# Nanobody designs against the phage gp6-like head-tail connector protein

Target, the phage gp6-like head-tail connector protein: MSVIDLATAKALLDVTHGFDDVKLQVLLDGAEAEAASYMNRPDLRGPWHAEGDSNSPPSSESAVPADVVLGVMLLMQAVYQAPPDDVPKLRAAAEVKLSPRRLGMGV

Starting nanobody, numbered sequentially rather than by an antibody scheme: EVQLVESGGGLVQPGRSLTLSCAASGFTDSRILYGWYRQAPGKQRELVAAIYLGNTKYADSVKGRFTISRDNAKNSIYLQMNSLRPEDTALYYCAAQNLTLLKDYWGQGTQVTVSS

Predicted complex (target, then binder):
């Protein structure tokens, strides 16, 4: 089950109809899994540091950071709406957004 | 030269089970969304089950009764249909969507009829 709700994802993709909801949900689950894997995390449920403060203790009560949400949505856009020529740029942009949240880079 | 070939349809009584199979060949990309669609006479085609990167989703009308799976070694996609009802009667299509190329591929369909 995704941590980003489908209604939010559809709003960011400007999807106003409901007839693709099964497809969009499975694509969102895939995009979250790819983002989590990139960050060396099992999922997107946390715990998370407060935004902009990687020195603070992580908290499971913190919301999914905005940069993680944007990274997932760039991956989602790459598979749902983008022209094929734009896919590499969107995936690279997603990595830029996700990179500050990666775990295990120093060990 | 991408091909999708469905099999396993037939006539069954309500409450029984069927397994549909889809042999998928010619794909070289890992970002393929596989799905089972169905279309009853006079109705719109409906996505009933999808699998993408190991994640599965189902239409509400089949949730808990149908299961999609993929066998990577056999390049095959399956739909296990349990507790079949007359309203499940439809032509079932295997579909594959290459999400890198944004191309869709369809099989010819296999008929499932649920009747006494």
């Amino acid at each position: 089950m995704s941590v980003i709700d489908l209604a939010t994802a559809k709003a960011l993709l400007d999807v106003t109809h409901g007839f693709d909801d099964v497809k969009l949900q499975v694509l969102l689950d895939g995009a979250e899994a790819e983002a989590a894997s990139y960050m060396n995390r099992p999922d997107l449920r946390g715990p998370w540091h407060a935004e902009g403060d990687s020195n603070s203790p992580p908290s499971s009560e913190s919301a999914v950071p905005a940069d993680v949400v944007l990274g997932v949505m760039l991956l989602m856009q790459a598979v749902y709406q983008a022209p094929p020529d734009d896919v590499p740029k969107l995936r690279a942009a997603a990595e830029v957004k996700l990179s500050p949240r990666r775990l295990g880079m120093g060990v | 030269e991408v091909q999708l070939v469905e099999s396993g349809g037939g006539l069954v009584q309500p409450g029984r089970s069927l397994t549909l199979s889809c042999a998928a060949s010619g794909f070289t990309d890992s970002r393929i969304l596989y799905g089972w669609y169905r279309q009853a006479p006079g109705k719109q085609r409906e996505l009933v089950a999808a699998i993408y990167l190991g994640n599965t989703k189902y239409a509400d009308s089949v949730k808990g009764r149908f299961t999609i799976s993929r066998d990577n070694a056999k390049n095959s996609i399956y739909l296990q249909m349990n507790s079949l009802r007359p309203e499940d009667t439809a032509l079932y299509y295997c579909a594959a969507q290459n999400l890198t190329l944004l191309k869709d591929y369809w099989g010819q369909g296999t008929q499932v009829t649920v009747s006494s």

All structures and effects on binding were computed rather than measured, so they are at best reasonable guesses.

## 1. L33F

The prediction for L33F, in the binder's CDR1, was that binding went up. Leucine had rested against target K23, V26 and L27. Phenylalanine kept K23 and V26 but gave up L27, while binder A50 gained a contact with target V26. The larger, flat side chain may have seated the nanobody better on this helix. This became the working design.

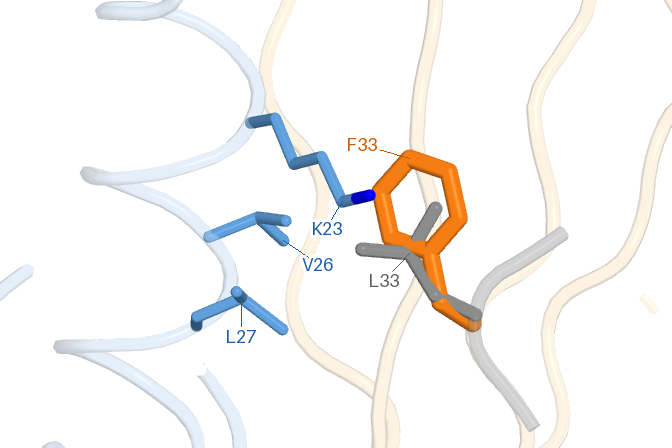
L33F with target K23, V26 and L27, showing the old side chain in gray, the new one in orange and target residues in blue. Throughout, dashed lines are the polar contacts of just the one model drawn; the text goes by what most predictions agree on, which may be fewer bonds.

## 2. R31E

Relative to the working design, R31E in CDR1 made the nanobody a poorer predicted binder. Arginine had formed a salt bridge with target E34 while lying against the similarly charged target R91. Glutamate lost both contacts and put a negative charge near E34, which probably repelled it. R31 stayed.

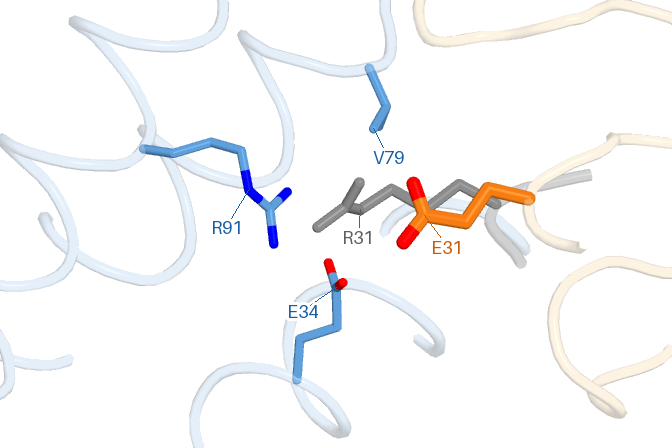
R31E with target E34, V79 and R91.

## 3. R31N

Against the working design, R31N was predicted to leave a weaker binder. The short, polar asparagine lost arginine's contacts with target E34 and R91 and only grazed target V79. Binder L53 also lost touch with E34. Removing the positive charge near R91 apparently did not make up for these losses, and the change was dropped.

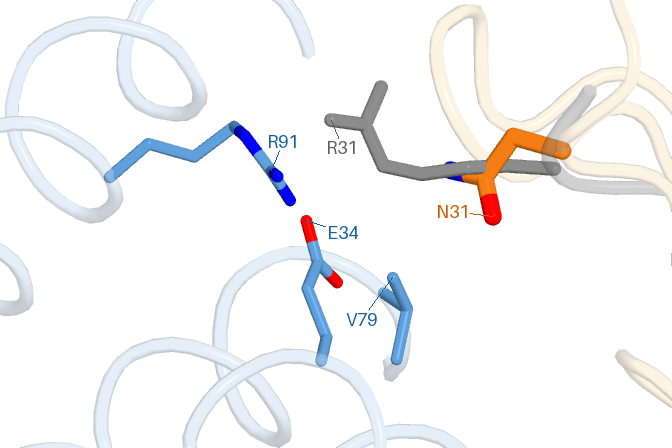
R31N with target E34, V79 and R91.

## 4. F33D

What F33D did, basically, was sharply reduce predicted binding. The CDR1 phenylalanine had covered target K23 and V26, whereas the variant could not be placed reliably. A small, charged aspartate was presumably a poor partner for valine and the hydrocarbon stem of lysine. F33 stayed.

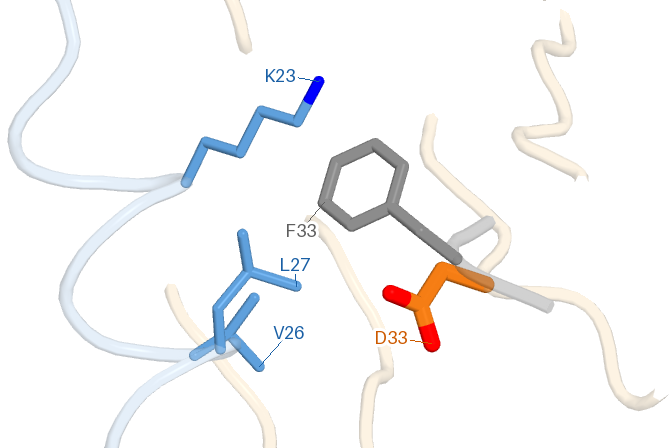
F33D laid onto the earlier design's pose, with target K23, V26 and L27.

## 5. R31P

For R31P, the computed call was that binding fell steeply. Arginine had paired with target E34, but with proline no dependable binding arrangement emerged. Proline restricts the backbone and may have distorted CDR1, although there were no new contacts to confirm this. The change was discarded.

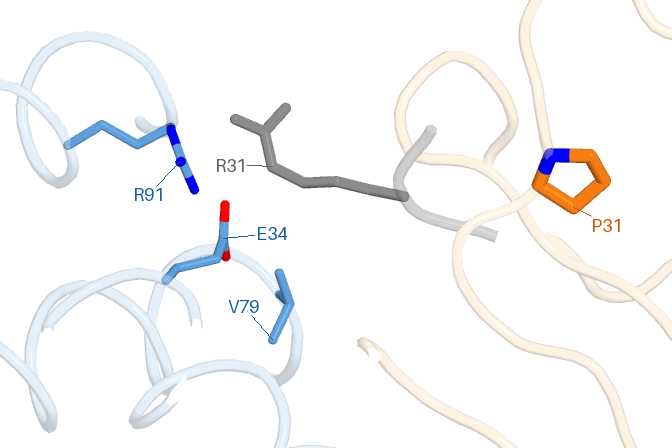
R31P laid onto the earlier design's pose, with target E34, V79 and R91.

## 6. N55F

Compared with the working design, N55F in CDR2 made the nanobody a better predicted binder. Asparagine had touched only target D29, while phenylalanine also reached G30 and A33. Glycine and alanine leave a low, nonpolar patch on a helix, which probably suited the ring. Elsewhere, binder L102 gained a contact with target V79. N55F joined L33F in the working design.

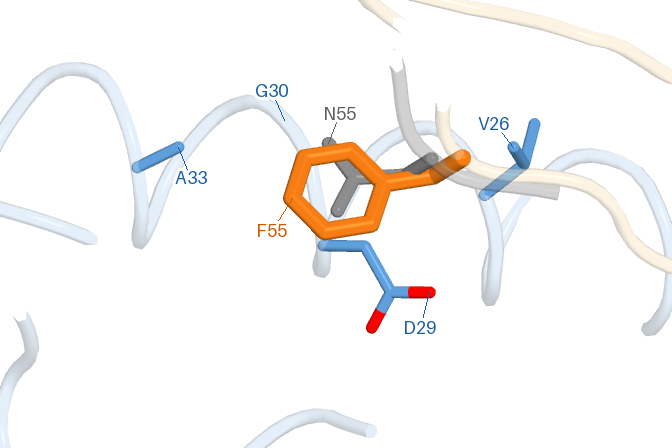
N55F with target V26, D29, G30 and A33.

## 7. F33I

F33I was predicted to leave a far poorer binder than the working design. The ring that had lain on target K23 and V26 was gone, and the nanobody's placement became uncertain. Since leucine had been tolerated, hydrophobicity alone seemed insufficient; isoleucine's branch next to the backbone may have fitted badly. F33 was retained.

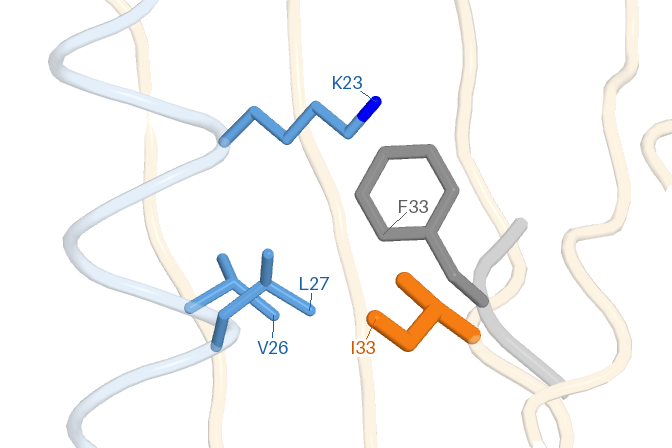
F33I with target K23, V26 and L27.

## 8. F33S

In essence, F33S cut modelled binding severely. No trustworthy complex was obtained, and the small, polar serine probably could not replace phenylalanine's packing against target K23 and V26. The variants together suggested a need for a large nonpolar side chain without early branching. The change was rejected.

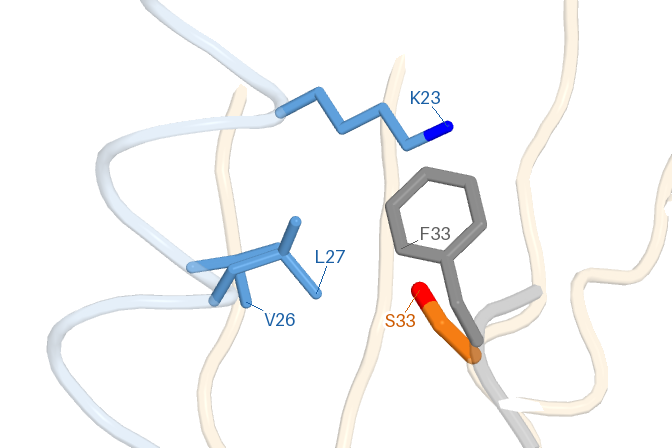
F33S laid onto the earlier design's pose, with target K23, V26 and L27.

## 9. Y58F

The prediction for Y58F, in CDR2, was that binding stayed about flat. Tyrosine and phenylalanine both merely brushed target V22, so the hydroxyl seemed to matter little at this edge of the interface. The working design kept Y58.

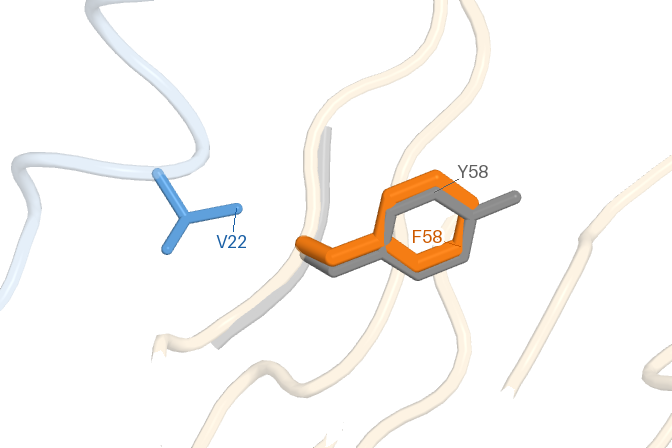
Y58F with target V22.

## 10. Y52I

Relative to the working design, Y52I in CDR2 made the nanobody a much poorer predicted binder. Tyrosine had spanned target V26, L27 and G30, while the isoleucine variant found no convincing position. The shorter, branched side chain probably could not fill the space over the glycine as a ring did. Y52 stayed.

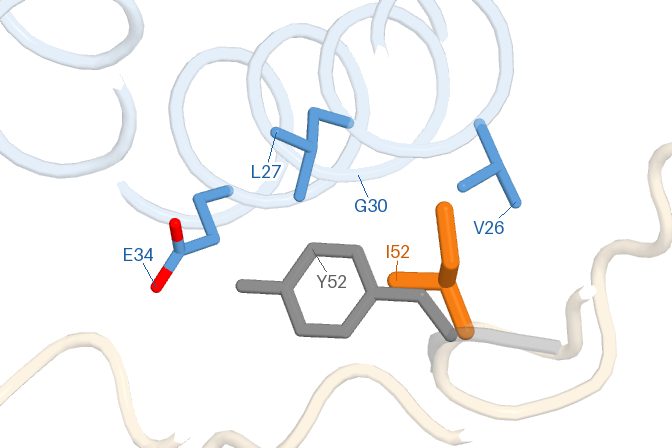
Y52I laid onto the earlier design's pose, with target V26, L27, G30 and E34.

## 11. L53R

Against the working design, L53R in CDR2 was predicted to leave a far weaker binder. Leucine had sat against target G30, and with arginine the binding geometry was unresolved. Despite the acidic target E34 nearby, a long, charged side chain may have been hard to accommodate so close to the helix. L53 was kept.

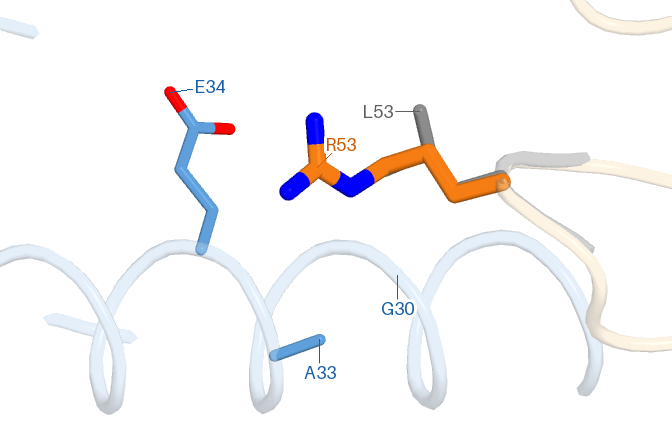
L53R with target G30, A33 and E34.

## 12. L102R

What L102R in CDR3 did was boost predicted binding. Leucine had made nonpolar contacts with target V79, A82, P84 and V87. Arginine instead hydrogen-bonded to the backbone of target A78, V79, Y80 and A82 and lay against Y80 and Q81.

These residues sat where a helix ended and a loop began. Backbone carbonyls at a helix's C-terminal end lack their usual partners, so arginine, a positively charged hydrogen-bond donor, plausibly capped them. L102R was carried forward with L33F and N55F.

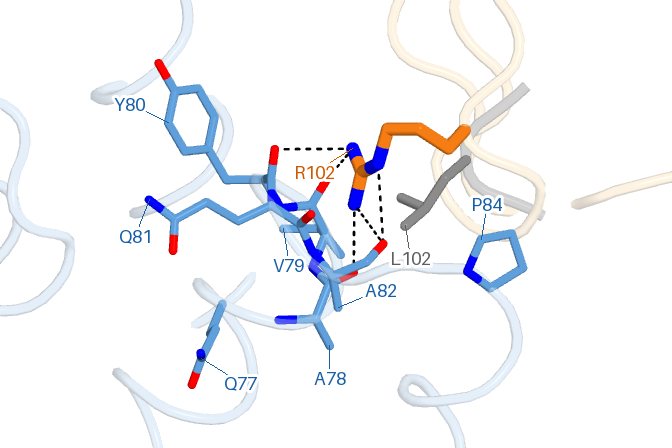
L102R with target Q77, A78, V79, Y80, Q81, A82 and P84.

## 13. Y52F

For Y52F, the computed call was that binding went down. Phenylalanine touched target V26, L27 and G30 just as tyrosine had, so the contacts did not explain the loss. The hydroxyl apparently contributed something, and Y52 remained.

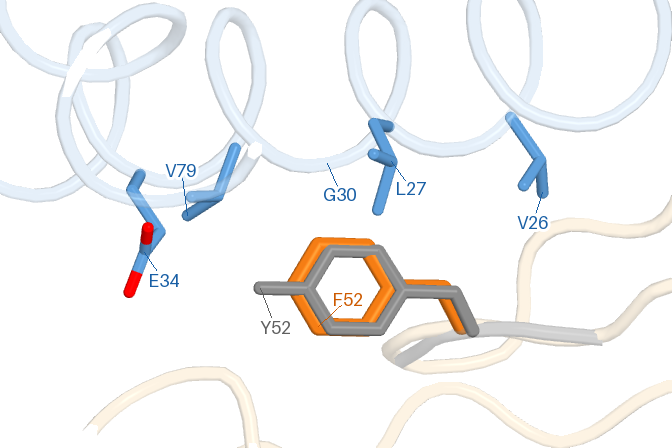
Y52F with target V26, L27, G30, E34 and V79.

## 14. F55Y

Compared with the working design, F55Y gave a roughly equivalent predicted binder. Both rings covered target D29, G30 and A33, suggesting that the ring supplied the useful packing and the added hydroxyl was simply tolerated. F55 stayed.

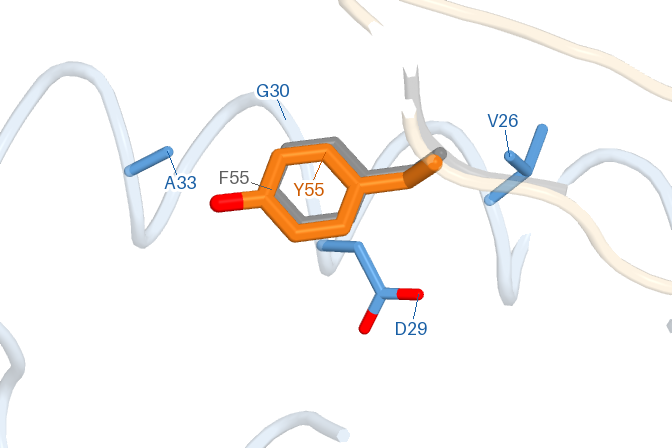
F55Y with target V26, D29, G30 and A33.

## 15. R31L

Against the working design, R31L was predicted to leave binding essentially unchanged. Leucine gave up the salt bridge to target E34 and only skimmed E34 and R91, while binder L99 gained a contact with target L27. That packing, together with relief of the repulsion from R91, may have offset the loss. The salt bridge therefore appeared replaceable, though R31 was kept.

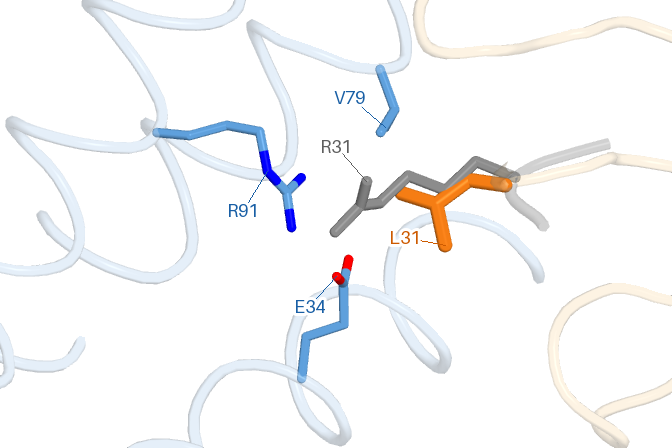
R31L with target E34, V79 and R91.

## 16. Y52I

What Y52I did, this time with R102 in the binder, was greatly reduce predicted binding. Without tyrosine's ring on target V26, L27 and G30, the nanobody again lacked a reliable placement. The CDR3 hydrogen bonds apparently could not compensate, and the change was dropped.

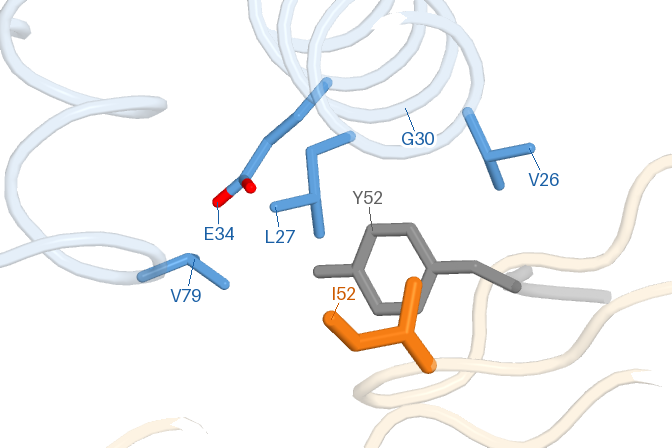
Y52I with target V26, L27, G30, E34 and V79.

## 17. Y52W

The prediction for Y52W was that binding dropped sharply. Tryptophan kept tyrosine's contacts with target V26, L27 and G30 and added V79, so lost contacts were not the explanation. Its larger ring may have strained the fit. Y52 stayed.

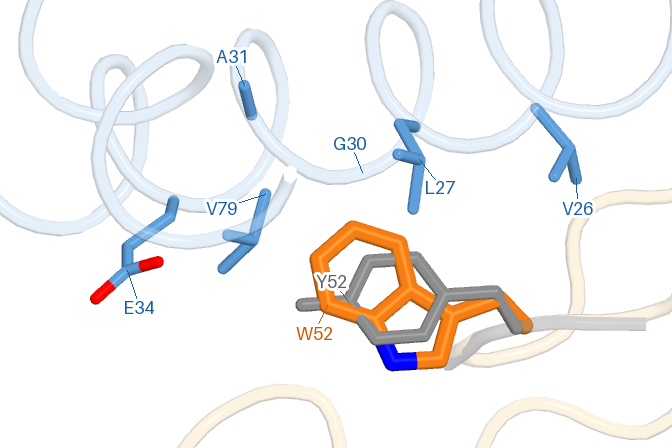
Y52W with target V26, L27, G30, A31, E34 and V79.

## The best design and what the predictions favored

Design 12, carrying L33F, N55F and L102R, was the best overall. It was predicted to bind far better than the starting nanobody, and its interface was modelled with confidence.

Final sequence: EVQLVESGGGLVQPGRSLTLSCAASGFTDSRIFYGWYRQAPGKQRELVAAIYLGFTKYADSVKGRFTISRDNAKNSIYLQMNSLRPEDTALYYCAAQNLTLRKDYWGQGTQVTVSS

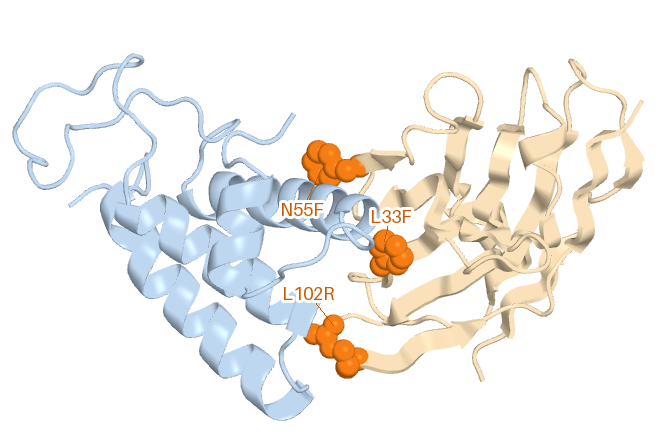
The whole final complex, with the target in pale blue, the binder in pale orange and the side chains that differ from the start as orange spheres.

The predictions favored well-fitted aromatic rings along the target's helical stretch from V22 to E34. Binder position 33 did best with phenylalanine over target K23 and V26, position 52 with tyrosine over V26, L27 and G30, and position 55 with either ring over D29, G30 and A33. Binder L53 added packing at target G30 and E34. At the helix end around target A78 to A82, the preference was for arginine at binder position 102, bonding to the backbone. Position 31 accepted arginine or leucine.

Other binder residues supported the modelled interface but were never varied. Framework L47 lay against target V22 and K23, K57 formed a salt bridge with target D29, Q97 hydrogen-bonded to target K23, and L99 touched target V79.

The predictions argued most strongly against aspartate, serine or isoleucine at binder position 33, isoleucine or tryptophan at 52, arginine at 53 and proline at 31. They also disfavored phenylalanine at 52 and glutamate or asparagine at 31. Overall, they favored side chains matched in shape to each patch of the target over those that were merely large or hydrophobic.